Client: My target is poly(3-hydroxybutyrate) depolymerase: MSNIDIHAYHKLSHEEALNAADELSVDLADKFGINYGWEDEVIHFERPGVNGQIEVKDSELRIKANLGFMLMMLKQPIEQEIVRYLREHFGCEFEQV

My starting design is an 83-residue minibinder: MKKEKKMTREERRAFLRELFESFKKNAEEHEDKLVENPEDFLLFVSFQGFLFARLDPDDEEFIEALVDFYRSILEKYLEKLQQ

This is the structural model for those sequences.
């Protein structure tokens, strides 16, 4: 019962924001084995024990995921990688706890 | 301009070891559920498979740790199936 809900604020064009979402998804697939696919302008993640999506909005990427108990140890590493990747490559800003 | 740098071989080994250690701790904390519920055991097998797919074949200590842990859980699961 672990949830991820990250607001990544950006000043990217729409096309650049779609590319940012795609690049992030590739990185997460590589590092955590989470497959993804596009449906319209939303990325959907699926693997056993993980369900989530990335919504591409005008000034933010919103990453939401639910992790089952067997994979709840992935919450922190996935959150850290999302923040790292988007900050380093796309200059995104984040709400802090 | 800013390309993602590939992890070095050593960085990949360290990353996978850290994931495995977290996975192992989590699985041990929930071992009773894991070995009694086929759906949870399937999730365990799935993530173990991910680790096998990414391991460095020259990292013999890591391979041994993965195999030993998998065997330990599988044996307990089989005991529950047989009573």
């Amino acid at each position: 019962m672990s949830n991820i809900d990250i607001h990544a604020y950006h000043k990217l064009s729409h096309e650049e924001a779609l590319n940012a979402a795609d690049e992030l998804s590739v990185d997460l697939a590589d590092k955590f084995g989470i497959n993804y696919g596009w449906e319209d302008e939303v990325i959907h993640f699926e693997r056993p024990g993980v369900n989530g999506q990335i919504e591409v909005k005008d000034s933010e990427l919103r990453i939401k995921a639910n992790l089952g108990f067997m994979l709840m140890m992935l919450k922190q590493p996935i959150e850290q990688e999302i923040v790292r990747y988007l900050r380093e490559h796309f200059g995104c800003e984040f709400e802090q706890v | 301009m800013k390309k993602e740098k590939k992890m070095t071989r050593e960085e990949r080994r360290a990353f996978l070891r850290e994931l495995f250690e977290s996975f192992k701790k989590n699985a041990e904390e929930h071992e009773d559920k894991l070995v009694e519920n086929p759906e949870d055991f399937l999730l365990f097998v799935s993530f173990q498979g991910f680790l096998f797919a990414r391991l460095d074949p020259d990292d013999e200590e890591f391979i041994e740790a993965l195999v030993d842990f998998y065997r330990s859980i599988l044996e307990k699961y089989l005991e529950k199936l047989q009573q």

Where do they meet?

Consultant: Two binder helices cover a largely hydrophobic surface formed by target Phe32, Pro48 and the stretch from Phe69 to Leu74. The binder's N-terminal loop reaches toward target Lys31, Arg84 and His89. All structures and outcomes here come from computation, not measurement.

Client: Is the swap S22R beneficial, detrimental or neutral?

Consultant: Beneficial, as predicted. In the binder's first helix, Ser22 touches target Met73. Arg22 keeps that contact and reaches target Pro77, so its length probably adds useful packing. This mutant becomes the baseline.

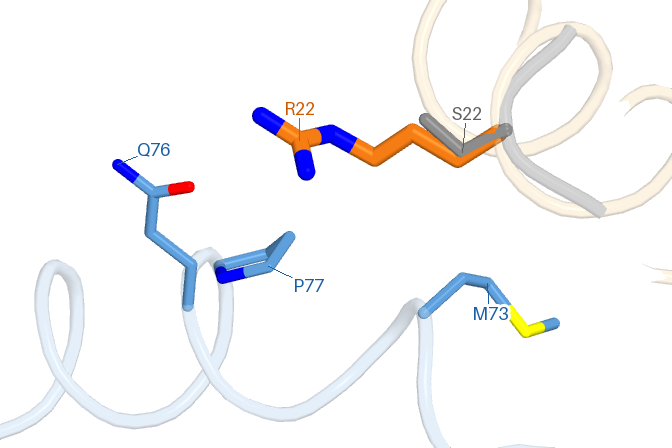
S22R near target Met73, Gln76 and Pro77, with the old side chain gray, the new one orange and target residues blue. Here and below, any dashes link polar atoms that lie close in one sampled model; the description keeps to bonds found in a majority of the models.

Client: Is complex formation favoured by N26I with S46I?

Consultant: Strongly disfavoured in the model. Binder Asn26 hydrogen-bonds to the backbone of target Phe69 and Met70, and binder Ser46, in the second helix, to target Arg47. Isoleucine side chains cannot make these bonds, and no reliable complex emerges. Either swap could be responsible.

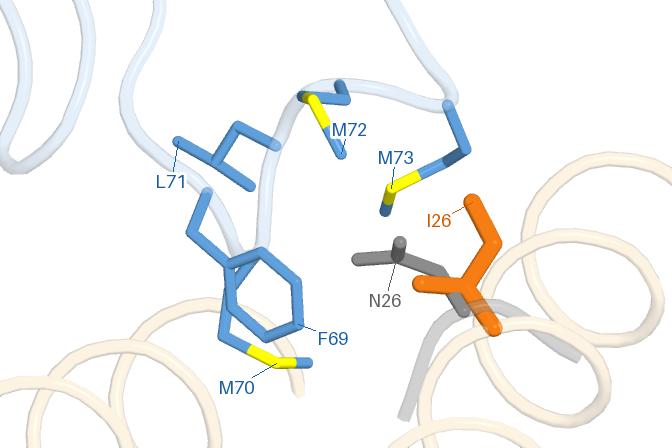
N26I beside target Phe69 through Met73.

Client: Would N37D mature affinity?

Consultant: No, it erodes predicted affinity. Neither side chain at this loop position holds a target contact, so the effect seems indirect. Binder Asn26 loses its bond to target Phe69, while binder Asp40 shifts from target Phe69 to Met70.

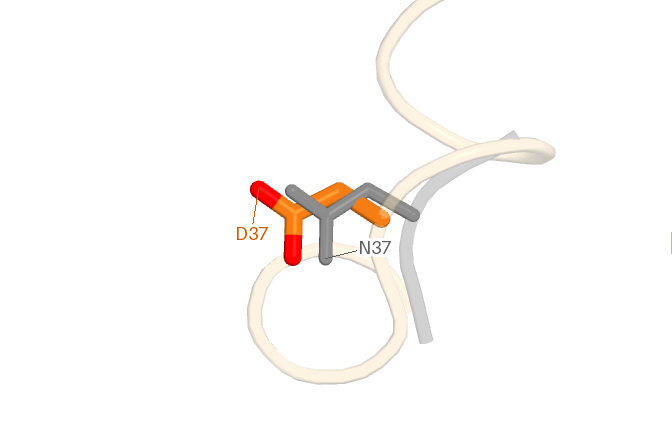
N37D, with no target residue close enough to draw.

Client: How would you summarise E4W with M7W?

Consultant: Greatly reduced binding is expected. In the binder's loop, Glu4 forms salt bridges with target Lys31 and Arg84 and a hydrogen bond to His89. Trp4 gives these up and rests against target Glu23 and Tyr85, while binder Trp7 touches target Lys31 as methionine does. Binder Lys2 and Arg54 each lose a hydrogen bond too. Lost charge pairing is a plausible cause, though the swaps come together.

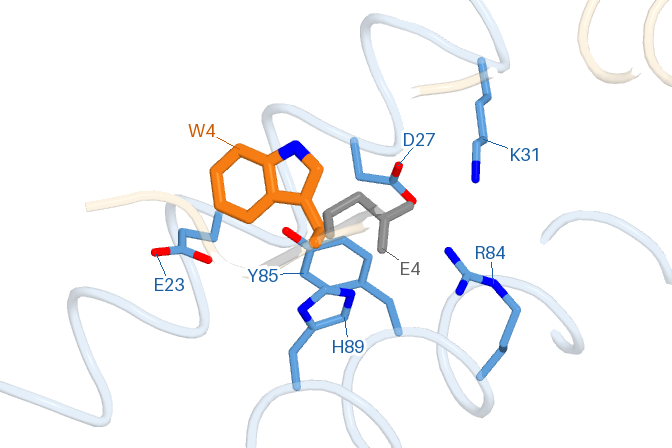
E4W among target Glu23, Lys31, Arg84, Tyr85 and His89.

Client: Would F15L with R22K be a gain or a loss?

Consultant: A large predicted loss. Binder Phe15, in the first helix, lies against target Lys31 and Phe32, and binder Arg22 against target Met73 and Pro77. The smaller replacements may cover less surface, but the mutant cannot be placed confidently enough to tell.

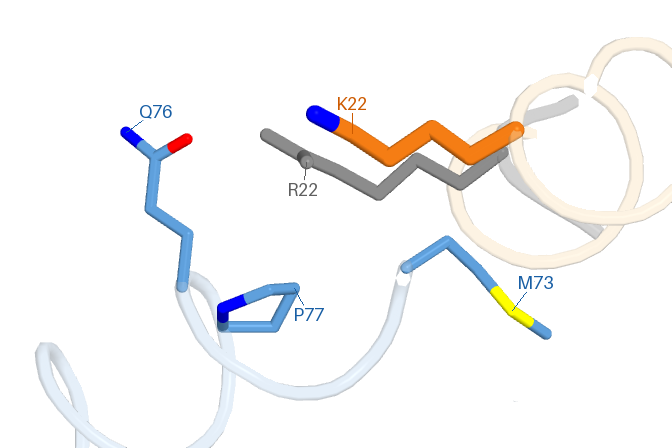
R22K near target Met73, Gln76 and Pro77.

Client: Does H30V improve binding?

Consultant: No, modelled binding is far worse. His30, in the binder's first helix, touches target Phe69, and valine touches both Phe69 and Met70. Other contacts are added elsewhere, so the contacts don't explain the drop.

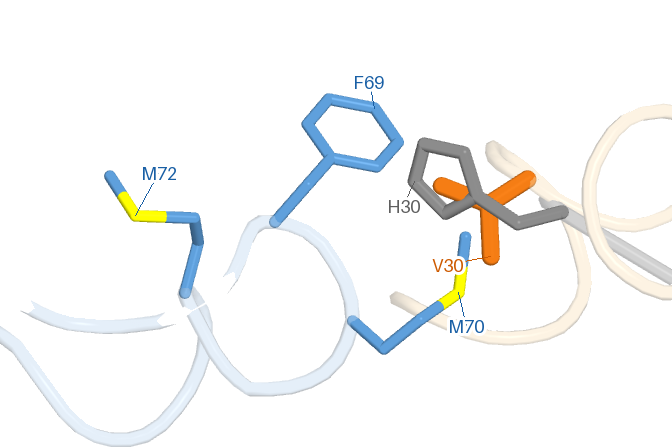
H30V beside target Phe69, Met70 and Met72.

Client: Which label fits L19Q?

Consultant: Severely detrimental, by prediction. Leu19, also in the binder's first helix, sits against target Phe32, whereas the mutant has no dependable placement. A polar amide probably suits that aromatic surface poorly.

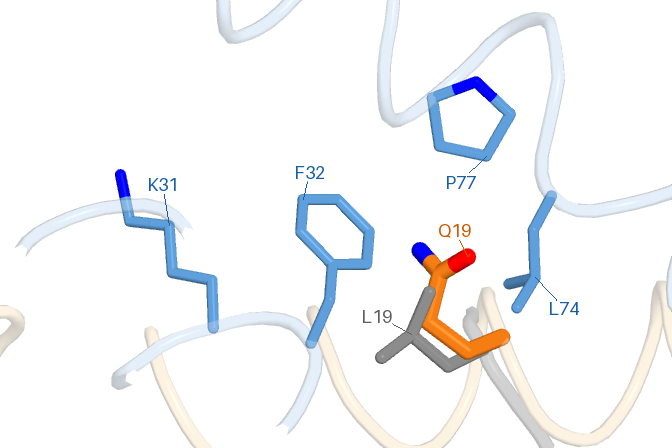
L19Q near target Lys31, Phe32, Leu74 and Pro77.

Client: Does F50I favour or disfavour the complex?

Consultant: It strongly disfavours the computed complex. Phe50, in the binder's second helix, covers target Phe32 and Gly33. With isoleucine the arrangement becomes uncertain, suggesting that the ring's shape and reach matter beyond hydrophobicity.

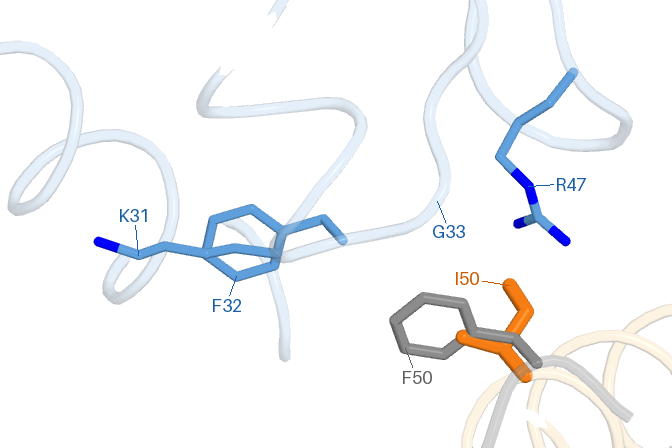
F50I near target Lys31, Phe32, Gly33 and Arg47.

Client: Is A27K with L43M affinity-maturing?

Consultant: No, expected affinity falls sharply. Ala27, in the binder's first helix, only grazes target Met70, while Leu43, in its second, contacts target Pro48 and Met70. Lysine might crowd the site, but there is no trustworthy structure and neither swap is isolated.

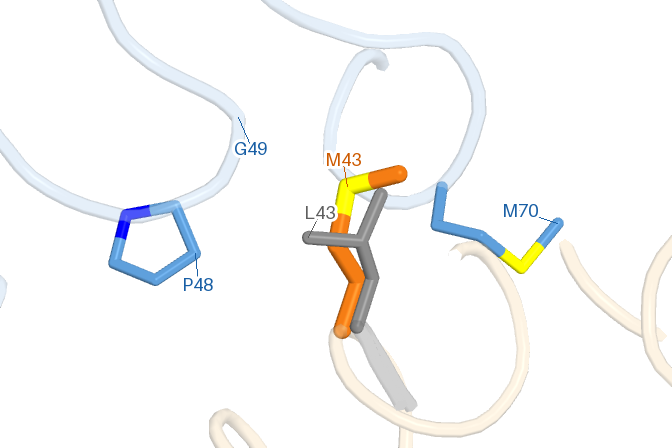
L43M beside target Pro48, Gly49 and Met70.

Client: What is the consequence of D40Y with F50D?

Consultant: Much weaker predicted binding, with no convincing bound arrangement. The swaps put a bulky ring where binder Asp40, in the second helix, meets target Phe69, and a charge where binder Phe50 meets target Phe32. Losing the Phe50 ring could suffice, given F50I, although Tyr40 may contribute.

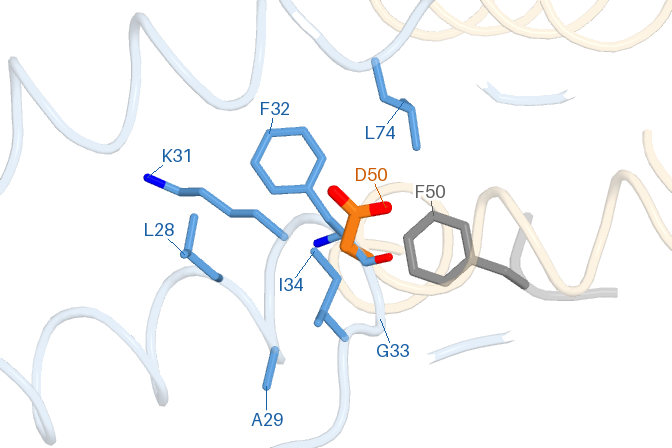
F50D laid onto the earlier design's pose, near target Lys31, Phe32, Gly33 and Leu74.

Client: Is K33I a gain or a loss?

Consultant: A large loss in the model. Both side chains touch target Phe69 from the binder's first helix. However, binder Asn26 loses its bond to that residue, binder Asp40 loses contact with it, and binder Lys2 releases target His89. The swap may unsettle the wider fit.

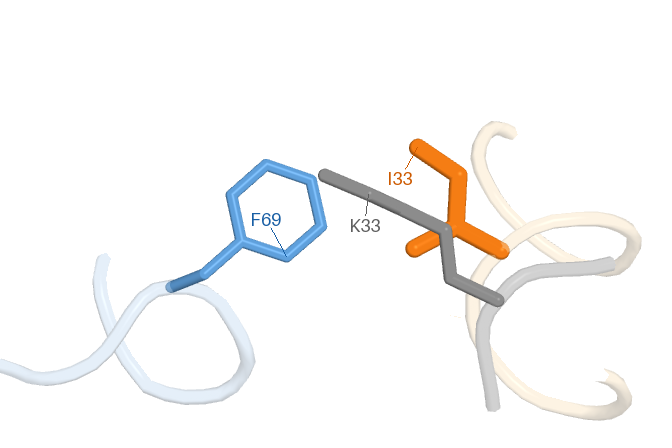
K33I beside target Phe69.

Client: Does L43E improve binding?

Consultant: Yes, predicted binding improves. Binder Leu43 touches target Pro48 and Met70, whereas Glu43 lies against target Gly49 and Met70 and hydrogen-bonds to the Met70 backbone. That bond probably helps anchor the target loop, even though binder Asp40 leaves target Phe69. The baseline now carries S22R and L43E.

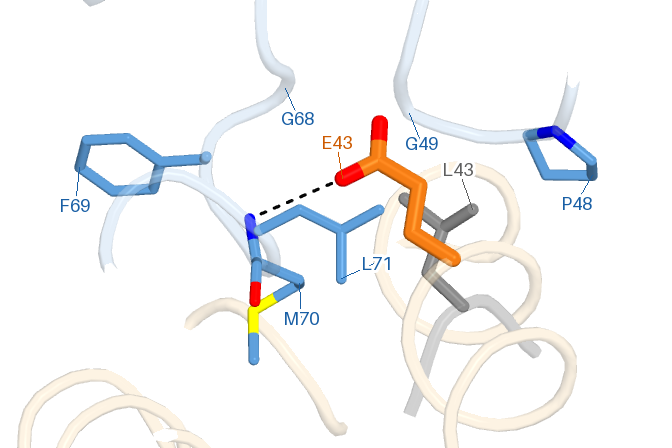
L43E among target Pro48, Gly49 and Gly68 through Leu71.

Client: How would you label M1P?

Consultant: About neutral, as computed. The binder's terminal Met1 has no stable contact. Proline reaches target Phe90, but to no clear benefit, so the baseline stays.

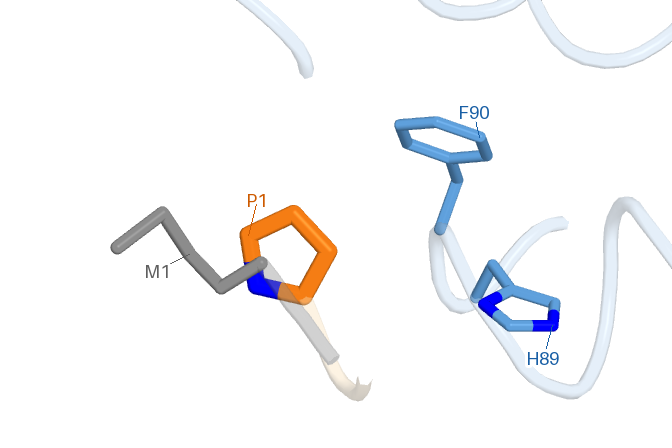
M1P near target His89 and Phe90.

Client: Is complex formation favoured by N26S?

Consultant: Disfavoured, the prediction says. Binder Ser26 still touches target Met73 but lacks asparagine's bonds to the Phe69 and Met70 backbone, probably because it is too short. Binder Arg22 gains a bond to the backbone of target Met73, while binder Phe47 loses contact with that residue.

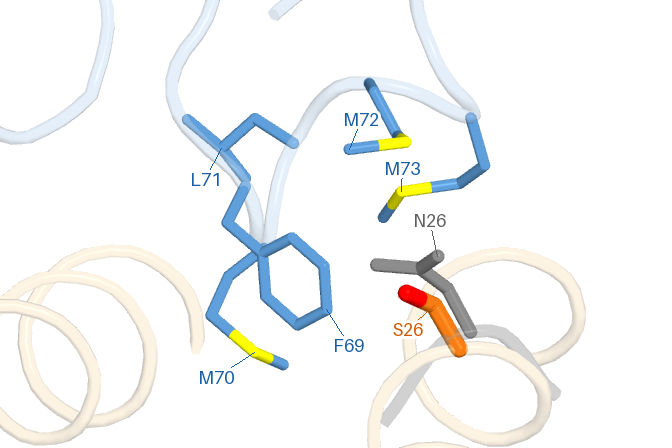
N26S beside target Phe69 through Met73.

Client: Would K3P mature affinity?

Consultant: No, predicted affinity stays essentially flat. Lysine and proline alike only brush target His89 from the binder's loop, and the swap is not kept.

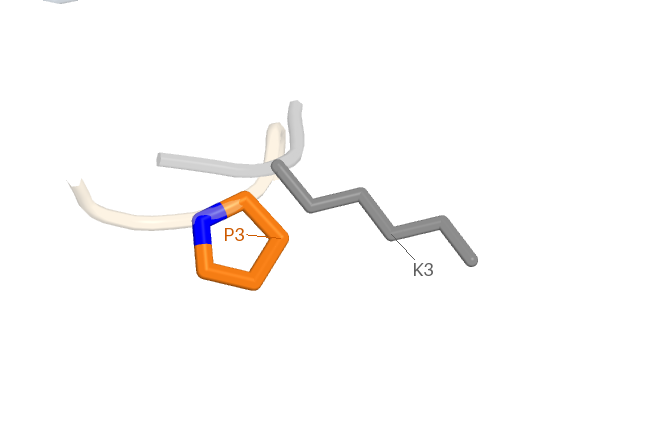
K3P, with no target residue close enough to draw.

Client: How would you summarise K2S with D40G?

Consultant: Enhanced binding is predicted. Binder Ser2 lacks the backbone hydrogen bond that Lys2 makes to target His89. Binder Asp40 rests on target Met70 in this baseline, while Gly40 only skims Phe69 and Met70, and binder Phe44 gains contact with Met70. Removing an acid near binder Glu43 may ease repulsion, but neither swap can take sole credit. Both join the baseline.

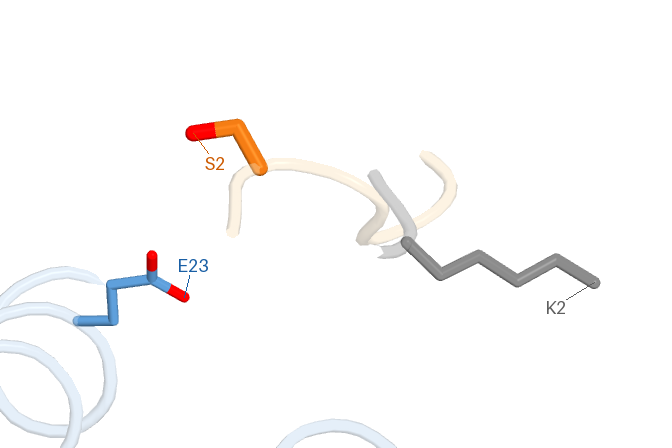
K2S near target Glu23, with the old binder laid onto the new pose.

Client: Would E4G be a gain or a loss?

Consultant: A predicted loss. Binder Gly4 retains only a glancing contact with target His89. Glutamate's salt bridges, hydrogen bond and packing apparently outweigh its closeness to target Asp27, Glu81 and Glu88.

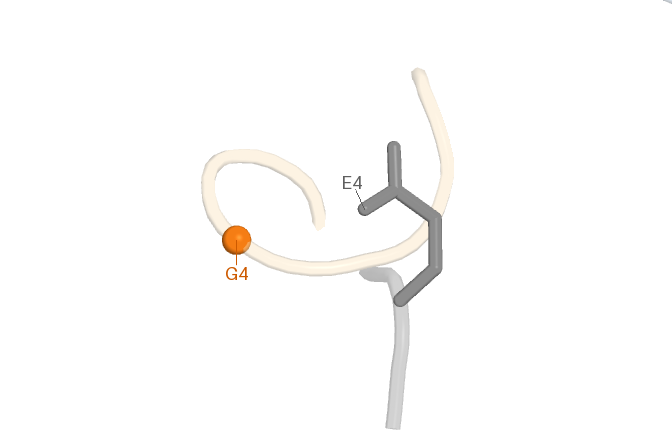
E4G, with the old binder laid onto the new pose and no target residue close enough to draw.

Client: Which design is best overall?

Consultant: The one carrying K2S, S22R, D40G and L43E. It is predicted to bind far better than the start, with a confidently modelled interface. Its sequence is: MSKEKKMTREERRAFLRELFERFKKNAEEHEDKLVENPEGFLEFVSFQGFLFARLDPDDEEFIEALVDFYRSILEKYLEKLQQ

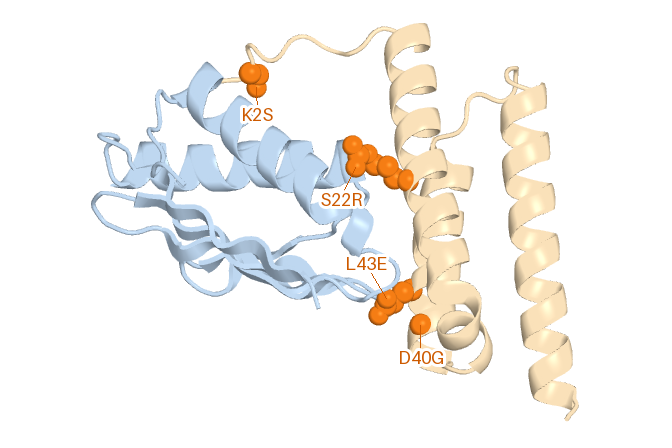
The final complex, with the target pale blue, the binder pale orange and side chains that differ from the start as orange spheres.

Client: What does this target want from a binder?

Consultant: The predictions favour hydrophobic cover for target Phe32, particularly binder Leu19 and the ring of Phe50, with Phe15 alongside. Around target Phe69 and Met70, they favour side chains that can hydrogen-bond to the backbone, namely binder Asn26 and Glu43, with His30 and Lys33 retained nearby. They also favour a long Arg22 reaching target Pro77, an acidic Glu4 pairing with target Lys31 and Arg84, and binder Ser2 and Gly40 taken together.

Binder Phe23, Phe44 and Phe47 add packing around target Met70 and Met73, and binder Ser46 and Arg54 add hydrogen bonds, though none is varied alone. The predictions argue against making binder position 19 polar, removing the ring at 50, shortening 26, dropping the acid at 4, or placing beta-branched residues at 30 or 33.